Single changes to a minibinder against an actinomycete universal stress protein

The site on this universal stress protein from Actinomycetes posed a problem of mixed chemistry. Several arginines and an aspartate lay among leucines, phenylalanines and exposed backbone, so a binder had to cover nonpolar surface while finding partners for charged and polar groups.

Target sequence: MRRCLVLANQTLGGSRLLEAIQQRMAARQHEFYVVVPATPVAHQERATVGNGTSTDPARAVAAQRLTDTLDQIRGLGAAADGEVGDPDPLQAVRLALRRFAADEVVVSTLRRGVSRWLRADLPSRIERSFGLPVEHVIGESGSD

Starting design, a helical minibinder of 81 residues: NIPLYNALYRRYLREKKGSRPSALASLYRIRRYFYARLRAARDAAEETADGEERARLEREKRYWDDKRLSALDVIIVVENQ

Structure prediction before any mutation:
């Protein structure tokens, strides 16, 4: 069994992530662990944080994304768990790797502007810091 | 594993005097070795039906995981310097 850590951006990753998961499942049995960093969110997403027990809208958005992603992976027939992580994605991966001894990492982001792509050096930083193979999956933007 | 963490950190400090990139590469190789040993023990434990042998492999898995995590922590600290 291979263990795959999925680092998912708060913005919804489209079918590219699910394709990467399906390709792995077709090759051999996999277990997935999804980490969604609680990165600060845009104003429009704050409207969904009503009377929850959390006062942190970033964590609430990340939790919704985590739930959606886990449901999608489990719907494909794979074992999946996950967590909302530190706002810093490198720290989020570090803490997740303490709980989940992954064999590889998939970094899932939407295709965005230069600032997002500058953070795509994140795959190299993860590979260097943790010594794990990393695949960077760029999701399709529905409306970008 | 605080003693291992300290030993790896002190090794890094000595080696970076000559070359920081080389000192980092050394830490990466050490972590990769611990990780390979962890995966080997984990995979063996998953395929073993005998309860005593599986328990031994789970202990070996935890032994290498502790070393892997110590090396990981050193790398994170020194990369942010």
């Amino acid at each position: 069994m291979r263990r795959c850590l999925v680092l998912a951006n708060q913005t919804l990753g489209g079918s590219r992530l699910l394709e990467a998961i399906q390709q792995r499942m077709a090759a051999r049995q996999h277990e997935f662990y999804v980490v969604v960093p609680a990165t600060p969110v845009a104003h429009q997403e704050r409207a969904t944080v009503g009377n929850g027990t959390s006062t942190d809208p970033a964590r609430a958005v990340a939790a919704q994304r985590l739930t959606d992603t886990l449901d999608q992976i489990r719907g494909l027939g794979a074992a999946a768990d996950g967590e909302v992580g530190d706002p810093d994605p490198l720290q989020a991966v570090r803490l997740a790797l303490r709980r989940f001894a992954a064999d590889e990492v998939v970094v899932s982001t939407l295709r965005r502007g230069v600032s997002r792509w500058l953070r795509a050096d994140l795959p190299s930083r993860i590979e260097r810091s943790f010594g794990l193979p990393v695949e960077h999956v760029i999701g399709e933007s529905g409306s970008d | 594993n605080i003693p291992l963490y300290n030993a790896l950190y002190r090794r890094y400090l000595r080696e970076k005097k000559g070359s920081r990139p080389s000192a980092l590469a050394s830490l990466y190789r050490i972590r990769r070795y611990f990780y390979a040993r962890l995966r080997a023990a984990r995979d063996a434990a998953e395929e073993t039906a005998d309860g005593e042998e599986r328990a031994r492999l789970e202990r070996e898995k935890r032994y290498w995981d502790d070393k892997r995590l110590s090396a990981l922590d050193v790398i994170i600290v020194v990369e942010n310097q």

All structures and outcomes here were predicted by a structural model and not verified by experiment. Each mutant was made from, and compared with, the working design, meaning the best one so far.

(1) D to Q at position 73, in helix 3, replaced an aspartate that formed salt bridges with target R94 and R98. Set against the working design, this mutant was a weaker predicted binder. No reliable pose emerged, but a neutral amide probably could not replace the charge pairing.

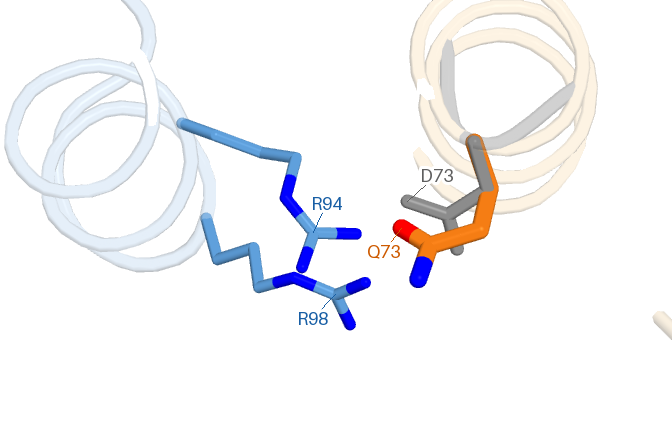
D to Q at position 73, overlaid on the earlier pose near target R94 and R98, with the old side chain gray, the new one orange and target residues blue. These views use one predicted model apiece and draw its polar contacts as dashes; the text goes by what most predictions agree on, which may be fewer bonds.

(2) R to K at position 42, in helix 2, altered an arginine that paired with target D103, hydrogen-bonded to the A101 backbone and lay against the like-charged R3. The change greatly weakened predicted affinity, and the mutant could not be placed with confidence. Lysine kept the charge, which suggested that arginine's reach and branched hydrogen-bonding group mattered.

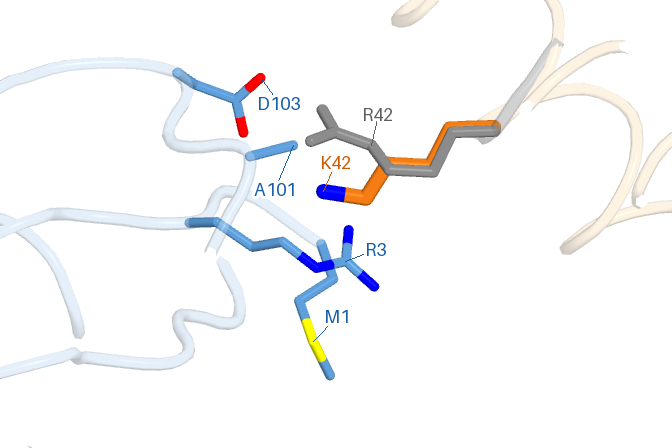
R to K at position 42, overlaid near target R3, A101 and D103.

(3) R to Y at position 68, in helix 3, exchanged an arginine that hydrogen-bonded to the backbone of target L97. The change was expected to lower affinity. The pose was uncertain, though a rigid ring may have been unable to reach that backbone.

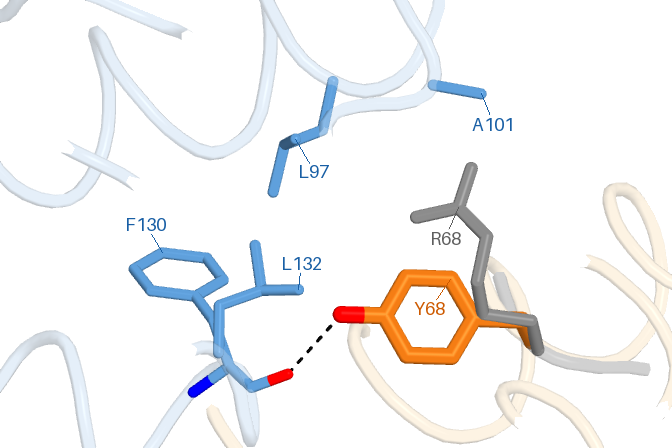
R to Y at position 68, near target L97 and A101.

(4) R to V at position 68 put a small, branched residue in place of the same partner of target L97. The binder bearing it fell far below the working design in the model and had no dependable pose. Valine offered no side-chain hydrogen bond and probably suited the helix less well.

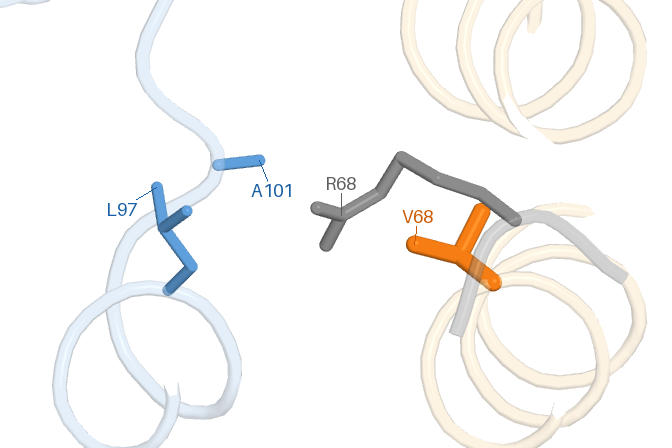
R to V at position 68, near target L97 and A101.

(5) R to Y at position 42 set an aromatic ring where arginine had met target R3, A101 and D103. With it in place, the modelled binder appeared to underperform the working design by a wide margin. Its placement was unresolved, with loss of the salt bridge a likely cause.

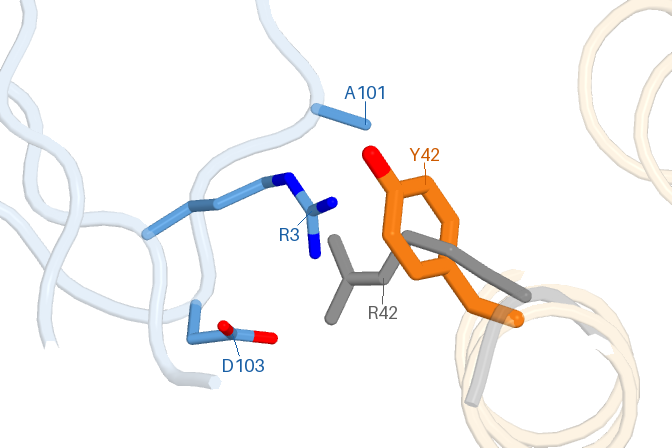
R to Y at position 42, overlaid near target R3, A101 and D103.

(6) R to D at position 42 reversed the charge of the residue paired with target D103. With aspartate there, the binder was predicted to fall well short of the working design. No trustworthy complex resulted. A short acid presumably repelled target D103, outweighing any attraction to R3.

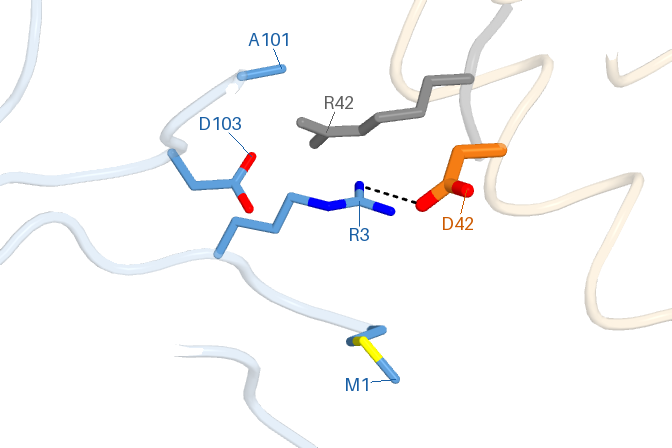
R to D at position 42, near target R3 and D103.

(7) D to P at position 73 replaced the acid that bridged target R94 and R98. Beside the working design, this mutant was a much weaker predicted binder, with no settled pose. Proline removed the charge and probably distorted helix 3 as well.

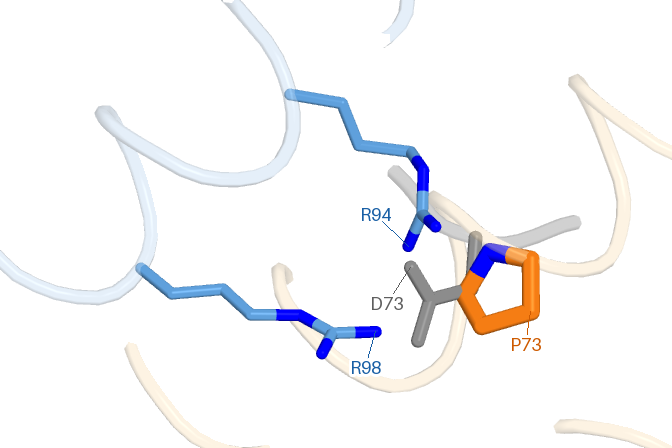
D to P at position 73, near target R94 and R98.

(8) S to A at position 22, in helix 2, changed a serine that had no consistent contact with the target. The change improved predicted affinity and was carried forward. Alanine made no lasting contact either, but binder E79 now rested against target R94, and binder D43 came near the like-charged target D103. Alanine's preference for helices may have steadied the fold.

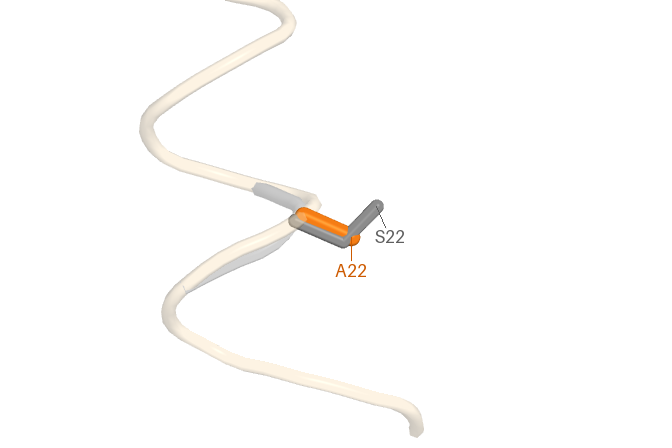
S to A at position 22, overlaid on the new pose, with no target residue close enough to draw.

(9) Y to F at position 35, in helix 2, took the hydroxyl from a tyrosine that touched target A101, A102 and L132 and hydrogen-bonded to the A102 backbone. The change was expected to lower affinity sharply, and the binding geometry became unclear. Because the ring remained, the hydrogen bond seemed to be the important loss.

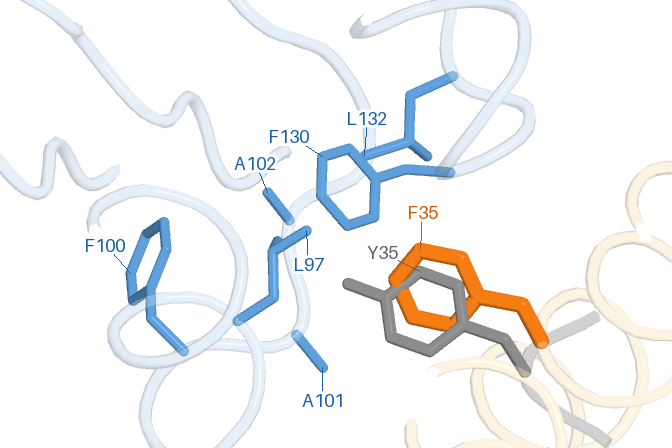
Y to F at position 35, near target A101, A102 and L132.

(10) D to N at position 65, in helix 3, neutralized an aspartate with no persistent target contact. The binder bearing it far outperformed the working design in the model, and the change was kept. Asparagine also stayed off the target, while binder L72 gained packing against target L97, and binder I76 against target R98. Removing the charge may have let helix 3 seat better, although no direct contact explained the gain.

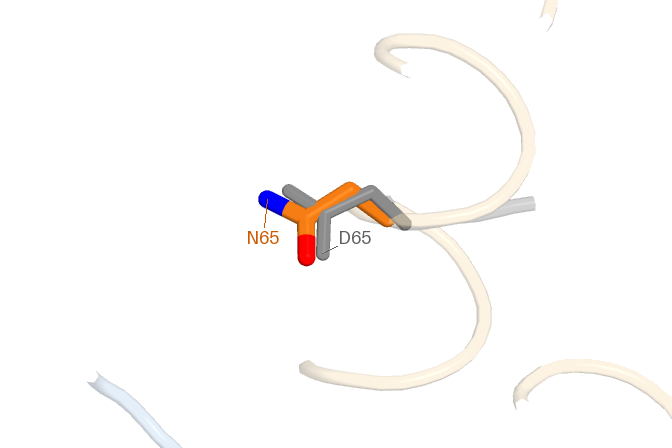
D to N at position 65, with no target residue close enough to draw.

(11) I to N at position 76, in helix 3, replaced an isoleucine lying against target R94, L95 and R98. With this change, the modelled binder appeared to trail the working design badly. Asparagine touched and hydrogen-bonded to target R94 alone, and binder L72 traded target L97 for F130. The new polar bond apparently could not repay the lost nonpolar packing.

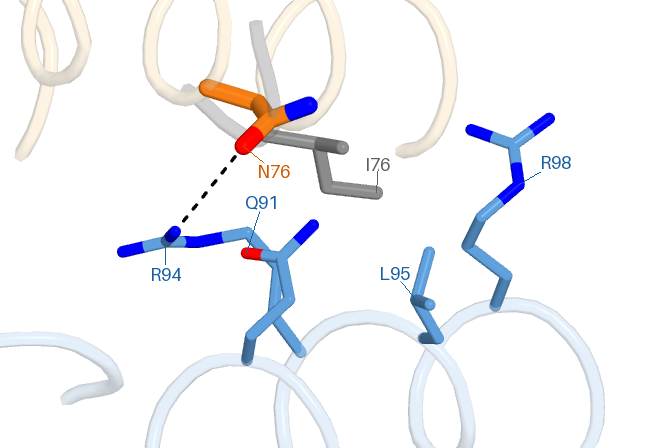
I to N at position 76, near target R94, L95 and R98.

(12) L to D at position 72, in helix 3, put an acid where leucine had contacted target R94, L97 and R98. With it in place, the binder roughly matched the working design in predicted affinity, and leucine was retained. Aspartate still touched target R94 and formed a salt bridge with R98, which plausibly offset the lost contact with L97.

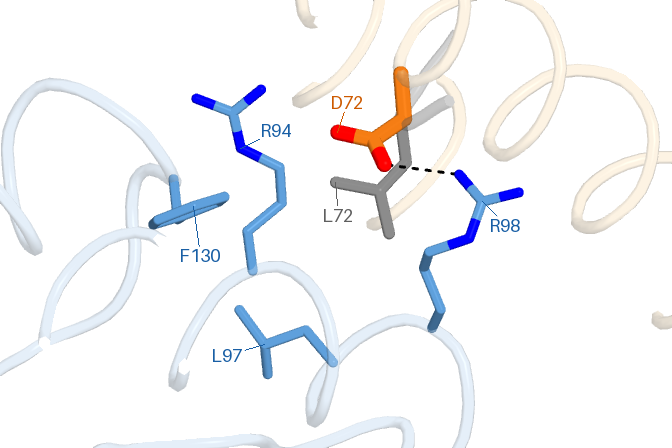
L to D at position 72, near target R94, L97 and R98.

(13) L to K at position 72 introduced a positive charge at the same contact with target R94, L97 and R98. Compared with the working design, this mutant was a far weaker predicted binder. It lacked a credible pose, probably because the flanking target arginines repelled lysine.

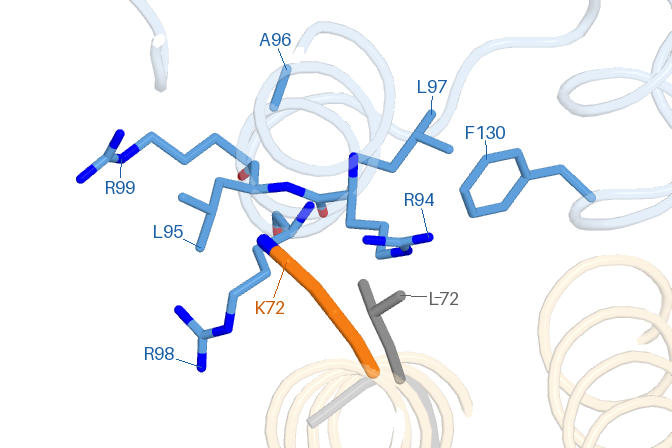
L to K at position 72, overlaid near target R94, L97 and R98.

(14) Y to D at position 35 replaced the tyrosine that covered target A101 and L132 and bonded to the A102 backbone. The change severely weakened computed affinity. Aspartate held no regular contact with the target, and was likely too short for either the packing or the hydrogen bond.

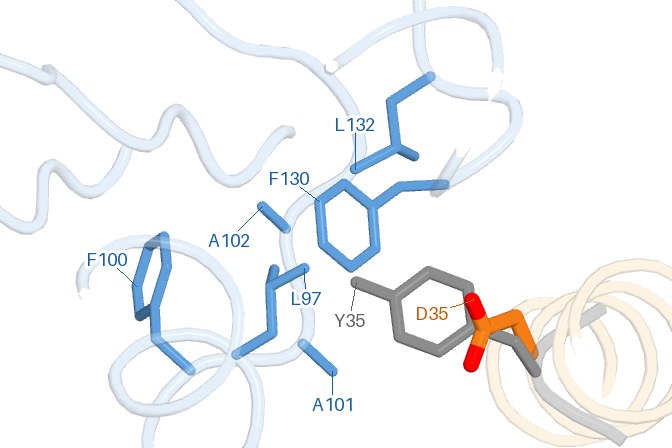
Y to D at position 35, near target A101, A102 and L132.

(15) Y to V at position 35 placed a small nonpolar residue where the ring had met target A101, A102 and L132. The change was expected to lower affinity greatly, and no convincing pose was found. As with phenylalanine, nonpolar character alone seemed insufficient.

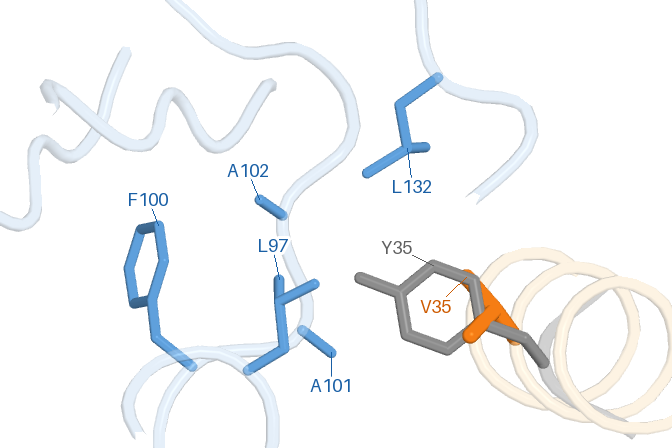
Y to V at position 35, overlaid near target A101, A102 and L132.

(16) E to K at position 46, in helix 2, reversed the charge of a glutamate salt-bridged to target R3. The binder bearing it greatly underperformed the working design in the model. Its position was undetermined, but an attraction had presumably become a repulsion.

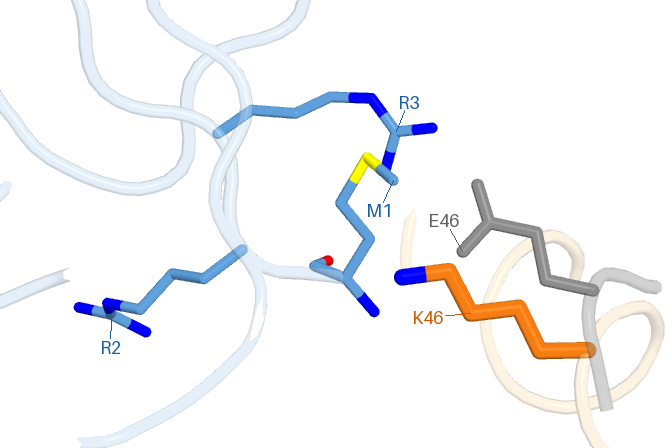
E to K at position 46, overlaid near target R2 and R3.

(17) Y to L at position 28, in helix 2, exchanged a tyrosine that rested on target S129. With leucine there, the modelled binder appeared to lag far behind the working design. Leucine still touched target S129, but binder L72 and I76 lost their contacts with target L97 and R98, respectively. The larger ring may have helped hold both helices in position.

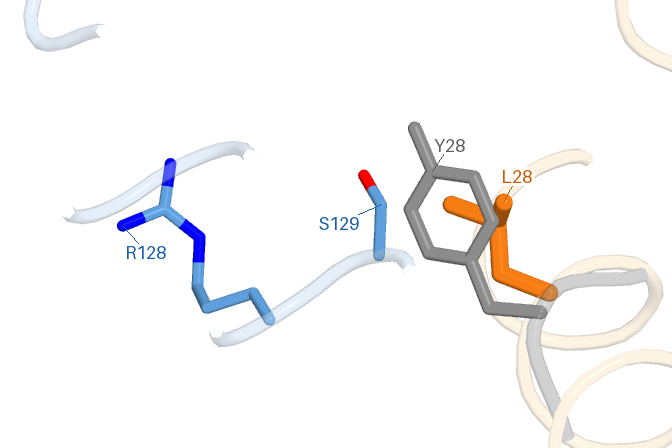
Y to L at position 28, near target R128 and S129.

(18) R to Y at position 31, in helix 2, replaced an arginine that lay against target F130 and hydrogen-bonded to its backbone. With tyrosine in place, the binder was predicted to outperform the working design, and the change was kept. The ring contacted target F130 without that hydrogen bond. Binder Y28 now touched target F130 and bonded to R94, while binder R32 bonded to the backbone of target S129 and lost contact with G131. Aromatic packing around target F130, together with the new bonds, probably outweighed the losses.

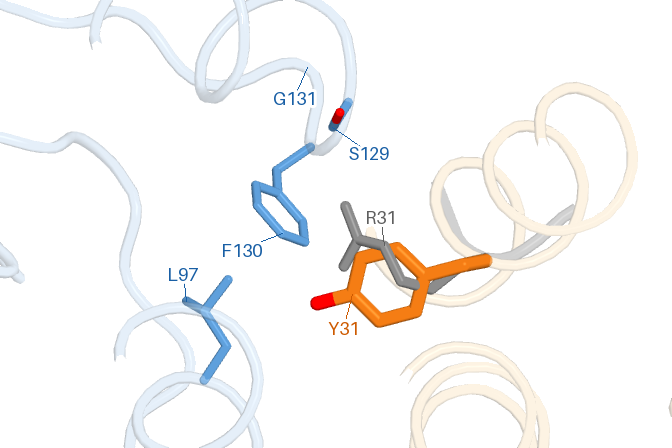
R to Y at position 31, near target S129 and F130.

The best design overall was mutant 18, which combined S to A at position 22, D to N at position 65 and R to Y at position 31. It was predicted to bind far better than the start, with a confidently modelled interface.

Final sequence: NIPLYNALYRRYLREKKGSRPAALASLYRIYRYFYARLRAARDAAEETADGEERARLEREKRYWNDKRLSALDVIIVVENQ

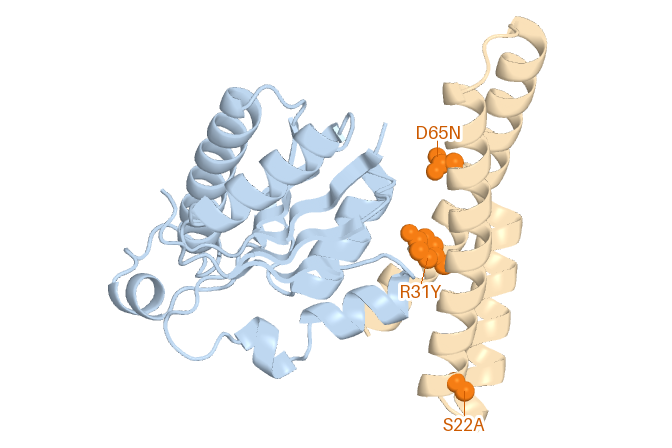
The whole final complex, with the target pale blue, the binder pale orange and side chains differing from the start as orange spheres.

On binder helix 2, the predictions favored tyrosines at positions 28 and 31 around target F130, and a tyrosine at 35 whose hydroxyl could reach the backbone of target A102. They also favored arginine specifically at 42, facing target D103, and glutamate at 46, facing target R3. On helix 3, they favored arginine at 68 for the backbone of target L97, aspartate at 73 for target R98, and nonpolar isoleucine at 76 against target R94, L95 and R98. Position 72 accepted leucine or aspartate. Away from direct contact, alanine at 22 and asparagine at 65 were preferred.

The changes to avoid, by these predictions, were positive charge at binder positions 46 or 72, a small polar residue at 76, loss of the acid at 73 (especially to proline), and replacement of the tyrosines at 28 and 35 or the arginines at 42 and 68.